User: The target is a DUF6894 domain-containing protein from Methylobacterium: MRYFTDFTDDRGLSRDEEGLPFADCHAACLSATEALVEAAQDRLRVRADRPAPGDAGLVLETRVRDATGSTVFRARLTLDLDWQAADG

The starting nanobody, numbered sequentially, is: QVQLVESGGGLVQAGGSLRLSCAASGYTDSILGTGWYRQAPGKERELVAGIFSYSGSTYYADSVKGRFTISRDNAKNTVYLQMNSLKPEDTAVYYCAALVYEDGFKTYWGQGTQVTVSS

A model of the two together, with the target as the first chain:
Amino acid sequence: MRYFTDFTDDRGLSRDEEGLPFADCHAACLSATEALVEAAQDRLRVRADRPAPGDAGLVLETRVRDATGSTVFRARLTLDLDWQAADG
Amino acid sequence: QVQLVESGGGLVQAGGSLRLSCAASGYTDSILGTGWYRQAPGKERELVAGIFSYSGSTYYADSVKGRFTISRDNAKNTVYLQMNSLKPEDTAVYYCAALVYEDGFKTYWGQGTQVTVSS
Repeated sequence: MRYFTDFTDDRGLSRDEEGLPFADCHAACLSATEALVEAAQDRLRVRADRPAPGDAGLVLETRVRDATGSTVFRARLTLDLDWQAADG
Repeated sequence: QVQLVESGGGLVQAGGSLRLSCAASGYTDSILGTGWYRQAPGKERELVAGIFSYSGSTYYADSVKGRFTISRDNAKNTVYLQMNSLKPEDTAVYYCAALVYEDGFKTYWGQGTQVTVSS
């Protein structure tokens, strides 16, 4: 069946207009979740949008829609950063 | 921007083997994962195999599991699809695609390479 995987970060929504066939929802949802973890790891490498000291953290979301457009799965990854060094 | 160039397609007899290559250029450090997709005439494009950049986790469609192997060469920014025990139903245009995370999420596609498996 065809599933559509959207991603959201602090800069907005990336909507999947094409979709991909998967054996079932479980396969599509695991794939989306793994991609979310990969994106979080990418945000932590040396790049312009890497969290700076003082930043609260990262919130990344994915949702999987089926062929009817209905959301069948959501995942949210939250990394909370507490920069204690700024107080101490 | 990421550019993807596929190569290695061709005509092969059933039971034969081919190795596809997907060479990436541009902002390749931002690639989260690379996949091989195929589209036969009159059919929808389907994911055949994929590999994630950080974890190295792989995915295979049931129809190719045990016959196809995806791998990557980080030094060459190239992802390979080794296709063994080819069947006529594997005949399709094979596309490489990369999921990129820079200013948002975006998928880049190659132009495709034809694989034809004769019986």

Advisor: All structures and outcomes here are a model's predictions, plausible but untested by experiment.

User: What does S30G+S53T+D103S do?

Advisor: It ranks higher and becomes the template. Gly30 in CDR1 only grazes target Asp42, and Thr53 in CDR2 keeps the backbone hydrogen bond to target Glu38. Ser103 in CDR3 gives up a salt bridge to target Arg11, so that pairing seems dispensable. These contacts don't explain the gain.

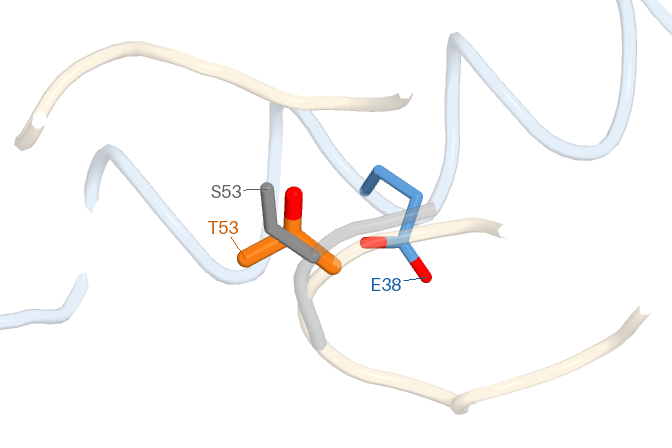
S53T beside target Glu38, with the old side chain gray, the new one orange and target residues blue. Here and below, any dashes link polar atoms that lie close in one sampled model; a bond that most other predictions lack is treated as absent in the text.

User: And F52L+E102Q+F105L?

Advisor: This ranks higher and is carried forward. Leu52 in CDR2 still rests on the target's helical Glu34 and Glu38 but leaves Ala35. In CDR3, Leu105 retains target Phe7 while releasing Ala39, and the binder's Tyr101 now reaches Phe7 too. Gln102 forms a backbone hydrogen bond to target Arg11. No edit can be credited alone.

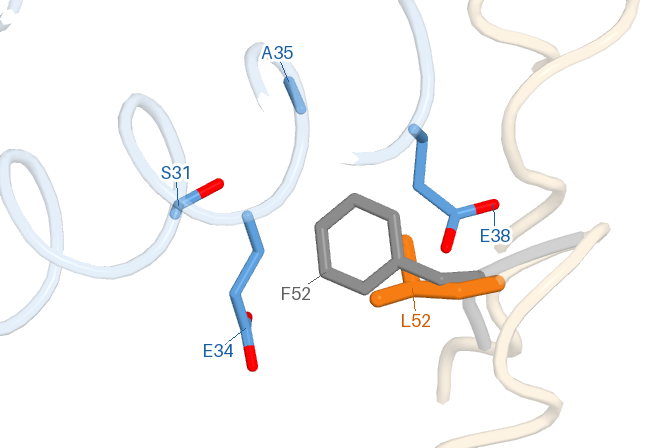
F52L with target Ser31, Glu34, Ala35 and Glu38.

User: How about L52H+Q102Y+L105H?

Advisor: It ranks far lower, with no reliable binding pose. Polar histidines replace the leucines lying against target Glu34, Glu38 and Phe7, which may weaken the packing, though Tyr102 could also contribute.

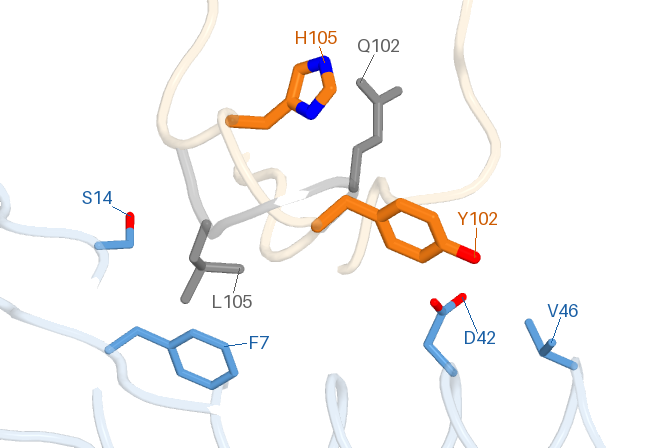
L105H and Q102Y overlaid on the earlier pose, with target Phe7, Ser14, Asp42 and Val46.

User: What happens with L105Y+T107I?

Advisor: The pair ranks far lower, and its placement is uncertain. Thr107 in CDR3 only brushes target Glu18 and Leu20. Tyrosine's hydroxyl may fit poorly beside target Phe7, where nonpolar phenylalanine and leucine both sit, but Ile107 remains a suspect.

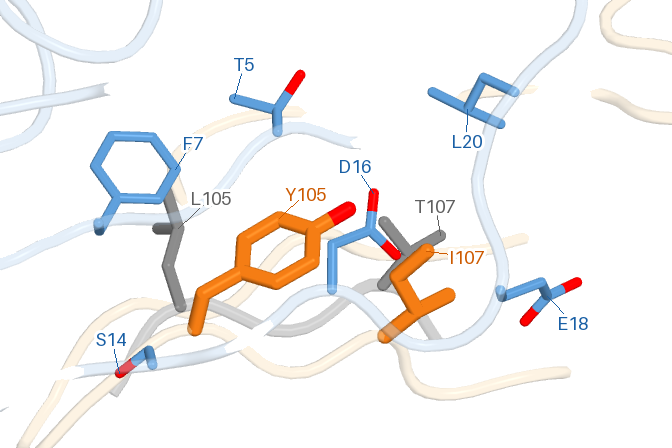
L105Y and T107I near target Phe7, Ser14, Glu18 and Leu20.

User: And D29N+Y54K+L105I?

Advisor: That ranks far lower, without a dependable pose. The template's Asp29 in CDR1 has no stable contact, whereas Tyr54 in CDR2 lies across target Glu38, Gln41, Asp42 and Arg45 and hydrogen-bonds to Asp42. Flexible lysine probably cannot replace that broad ring, and isoleucine's branching may fit differently against target Phe7.

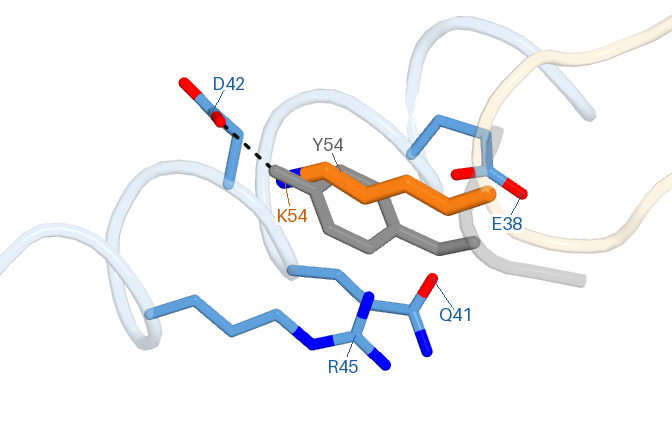
Y54K with target Glu38, Gln41, Asp42 and Arg45.

User: What about D29Y+L52S+Y101F?

Advisor: It ranks far lower, and the binder shifts. Phe101 in CDR3 keeps target Phe7 and Ala39 but loses tyrosine's hydrogen bonds to Asp9, Arg11 and Arg43, along with packing on Asp42 and Arg43. Little Ser52 trades packing on target Glu34 for a hydrogen bond, while Tyr29 just skims target Arg47. Reduced packing may be the cost.

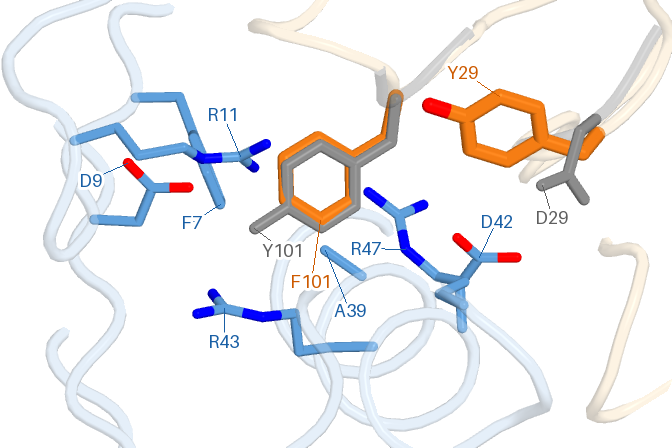
Y101F and D29Y with target Phe7, Asp9, Arg11, Ala39, Arg43 and Arg47.

User: How does L99Y+Q102L fare?

Advisor: Far lower than the template, with no trustworthy pose. Leu99 in CDR3 sits at the edge of contact with target Ala35, so tyrosine might crowd that spot. Leu102 also replaces a polar residue near target Arg11, and the effects can't be separated.

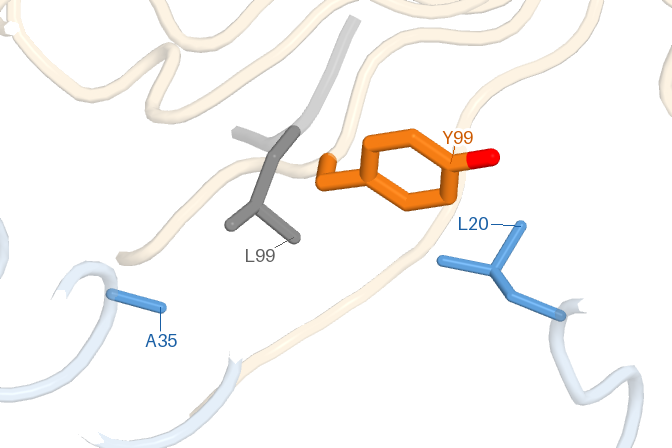
L99Y near target Leu20 and Ala35.

User: And D29Y+S55T+Q102A?

Advisor: This ranks far lower, for reasons the contacts don't reveal. Thr55 in CDR2 preserves serine's hydrogen bonds to target Glu38, Ala102 keeps the backbone bond to target Arg11, and position 29 still lacks a lasting partner.

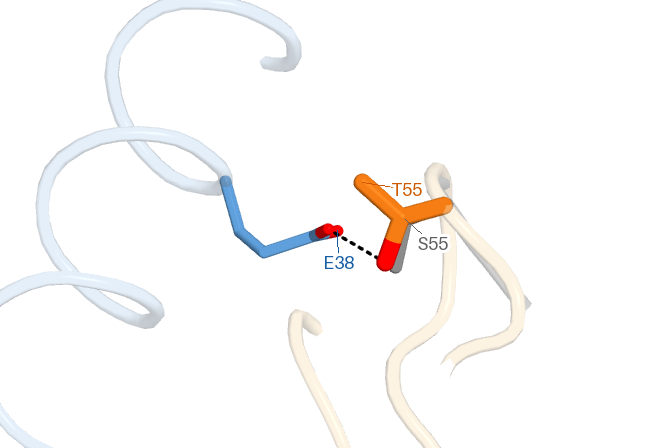
S55T beside target Glu38.

User: What comes of L52K+Y101E?

Advisor: The design ranks far lower and finds no clear pose. Lys52 could in principle pair with target Glu34, and Glu101 with target Arg43. But both replace packing side chains, and burying charge near the target's Phe7 and Ala39 is probably costly.

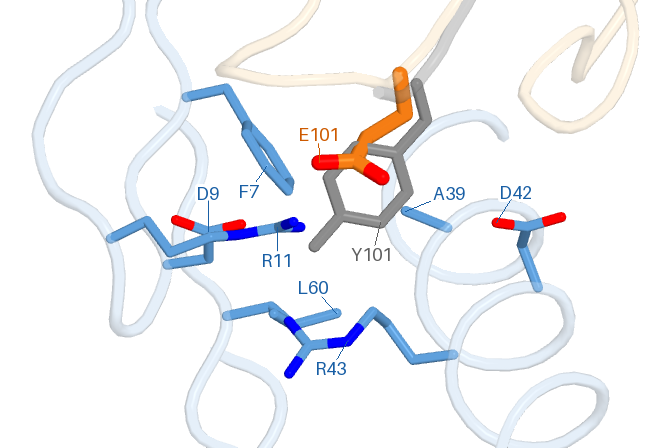
Y101E overlaid on the earlier pose, with target Phe7, Asp9, Ala39, Asp42 and Arg43.

User: And L52Y+S55Y+S103E?

Advisor: Together they rank far lower. Tyr52 covers the same target glutamates as leucine, and Glu103 merely brushes target Ser14. Tyr55 loses serine's side-chain hydrogen bond to target Glu38, and the binder's Thr53 loses its backbone bond there. A bulky ring at 55 may disturb the loop's hold on that carboxylate.

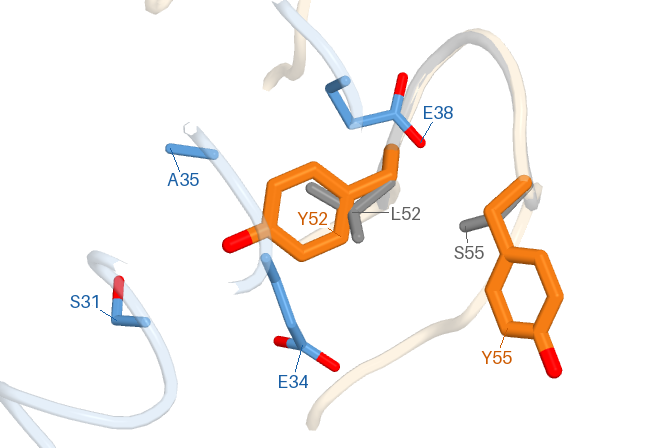
L52Y and S55Y with target Ser31, Glu34, Ala35 and Glu38.

User: What about G30D+Y54V+L105M?

Advisor: It ranks far lower, leaving the pose unresolved. Valine is probably too short to span the target helix as Tyr54 does. Asp30 could also repel target Asp42, and Met105 changes the shape presented to target Phe7.

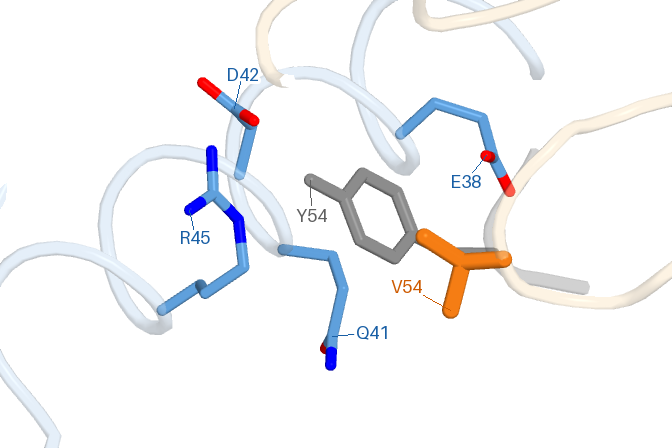
Y54V overlaid on the earlier pose, with target Glu38, Gln41, Asp42 and Arg45.

User: How does T53S+Y101D+Q102E do?

Advisor: It ranks far lower. Asp101 forms a salt bridge with target Arg43 but gives up the ring's packing and sits near like-charged target Asp42. Ser53 and Glu102 lose their backbone bonds to target Glu38 and Arg11, respectively. The salt bridge and a new backbone bond from binder Asp29 to target Arg45 apparently cannot compensate.

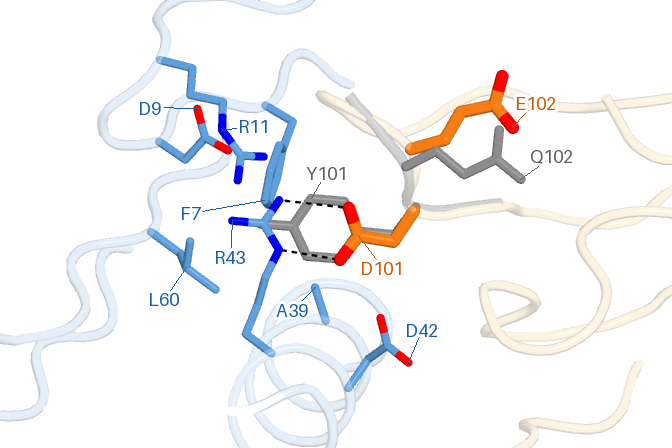
Y101D and Q102E with target Phe7, Arg11, Asp42 and Arg43.

User: And G30Y+Y54S?

Advisor: This pair ranks far lower, with no convincing placement. Ser54 offers a hydroxyl but no ring to cover the target helix. Tyr30 adds bulk near target Asp42 and restricts glycine's backbone freedom, so either edit could be responsible.

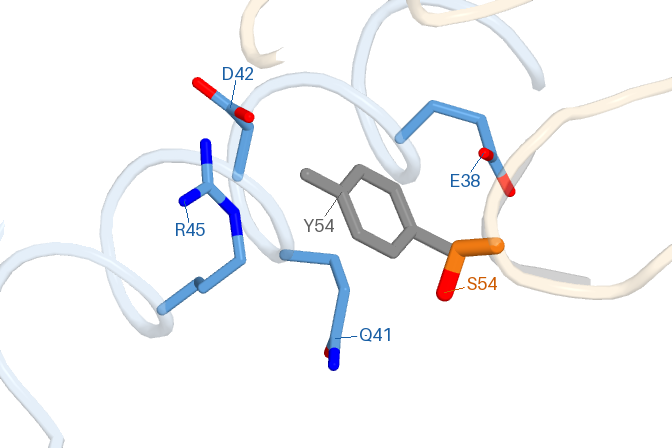
Y54S overlaid on the earlier pose, with target Glu38, Gln41, Asp42 and Arg45.

User: What does L32F+S55V do?

Advisor: It ranks far lower, and no firm pose emerges. Leu32 in CDR1 nestles against target Glu38, Ala39 and Asp42, where phenylalanine may be too large. Valine also lacks the hydroxyl that Ser55 offers target Glu38.

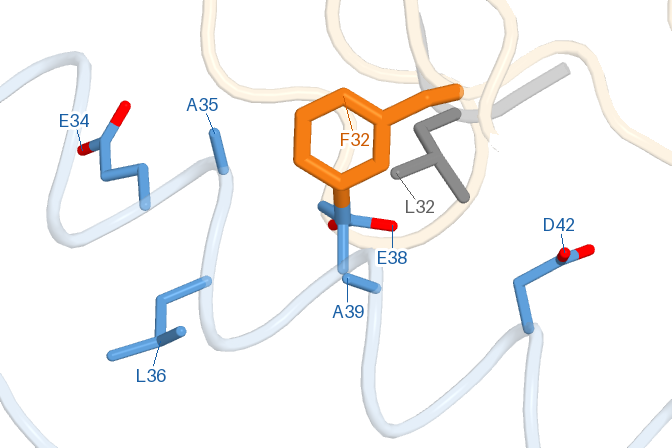
L32F with target Ala35, Glu38, Ala39 and Asp42.

User: And D29S+Y54R+S103Q?

Advisor: The ranking is far lower and the pose uncertain. The template's Asp29 and Ser103 contribute little contact, so losing Tyr54 is the likeliest cause. Arginine might suit target Glu38 and Asp42, but it would also approach positively charged Arg45.

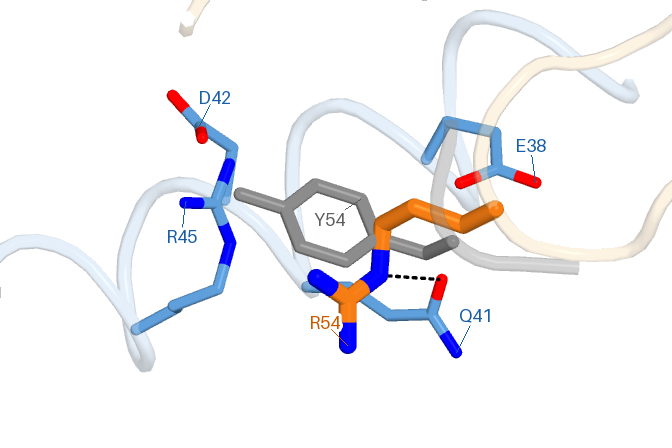
Y54R with target Glu38, Gln41, Asp42 and Arg45.

User: What about L52W+Y101L?

Advisor: It ranks higher and becomes the template. Trp52 packs against target Glu34, Ala35 and Glu38 and hydrogen-bonds to Glu34, as its broad indole ring and NH allow. Leu101 packs against target Phe7, Ala39 and Arg43 without tyrosine's hydrogen bonds, so those appear nonessential in this combination. Elsewhere, binder Tyr37 meets target Pro21, binder Thr107 meets target Leu20, and binder Ser103 gains a backbone bond to target Ser14. Neither edit is tested alone.

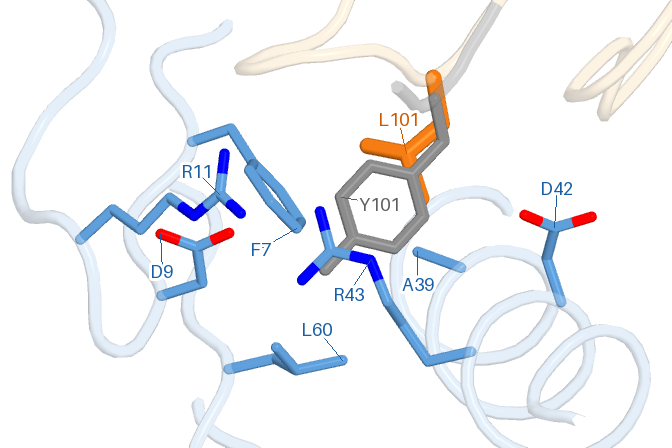
Y101L with target Phe7, Asp9, Arg11, Ala39, Asp42 and Arg43.

User: Which design is best overall?

Advisor: The one combining rounds 1, 2 and 16, S30G+F52W+S53T+Y101L+E102Q+D103S+F105L. It ranks far higher than the start and has a confidently predicted interface.

Its sequence is: QVQLVESGGGLVQAGGSLRLSCAASGYTDGILGTGWYRQAPGKERELVAGIWTYSGSTYYADSVKGRFTISRDNAKNTVYLQMNSLKPEDTAVYYCAALVLQSGLKTYWGQGTQVTVSS

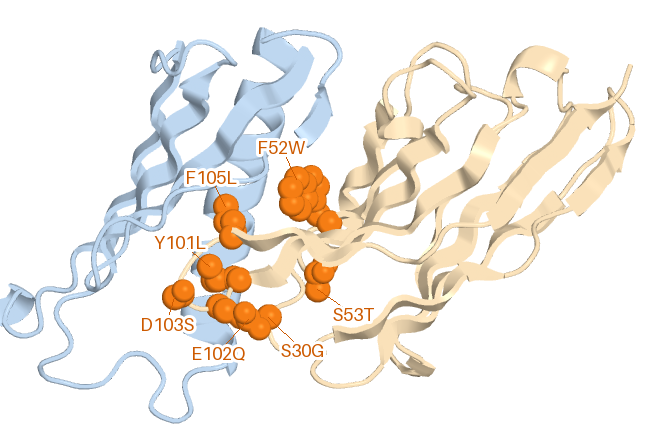
The whole final complex, with the target pale blue, the binder pale orange and side chains that differ from the start as orange spheres.

User: What does this target want from a binder?

Advisor: The predictions favor covering the target helix from Glu34 to Arg45. On the binder, that means Leu32, a large packing residue such as tryptophan at 52, and tyrosine at 54. Small hydroxyl-bearing Thr53 and Ser55 hold target Glu38 through backbone hydrogen bonds and the serine side chain.

They also favor leucines at binder positions 101 and 105 against target Phe7, with neutral, polar Gln102 and Ser103 making backbone bonds to target Arg43 and Ser14. At the edge, binder Tyr37, Thr107 and Trp109 cover target Leu20 and Pro21.

The predictions discourage replacing Tyr54, adding bulk at 32 or 55, putting polar groups at 105, and swapping packing for charge at 52 or 101, even with an opposite charge nearby. Because every round combines edits, these preferences remain inferences.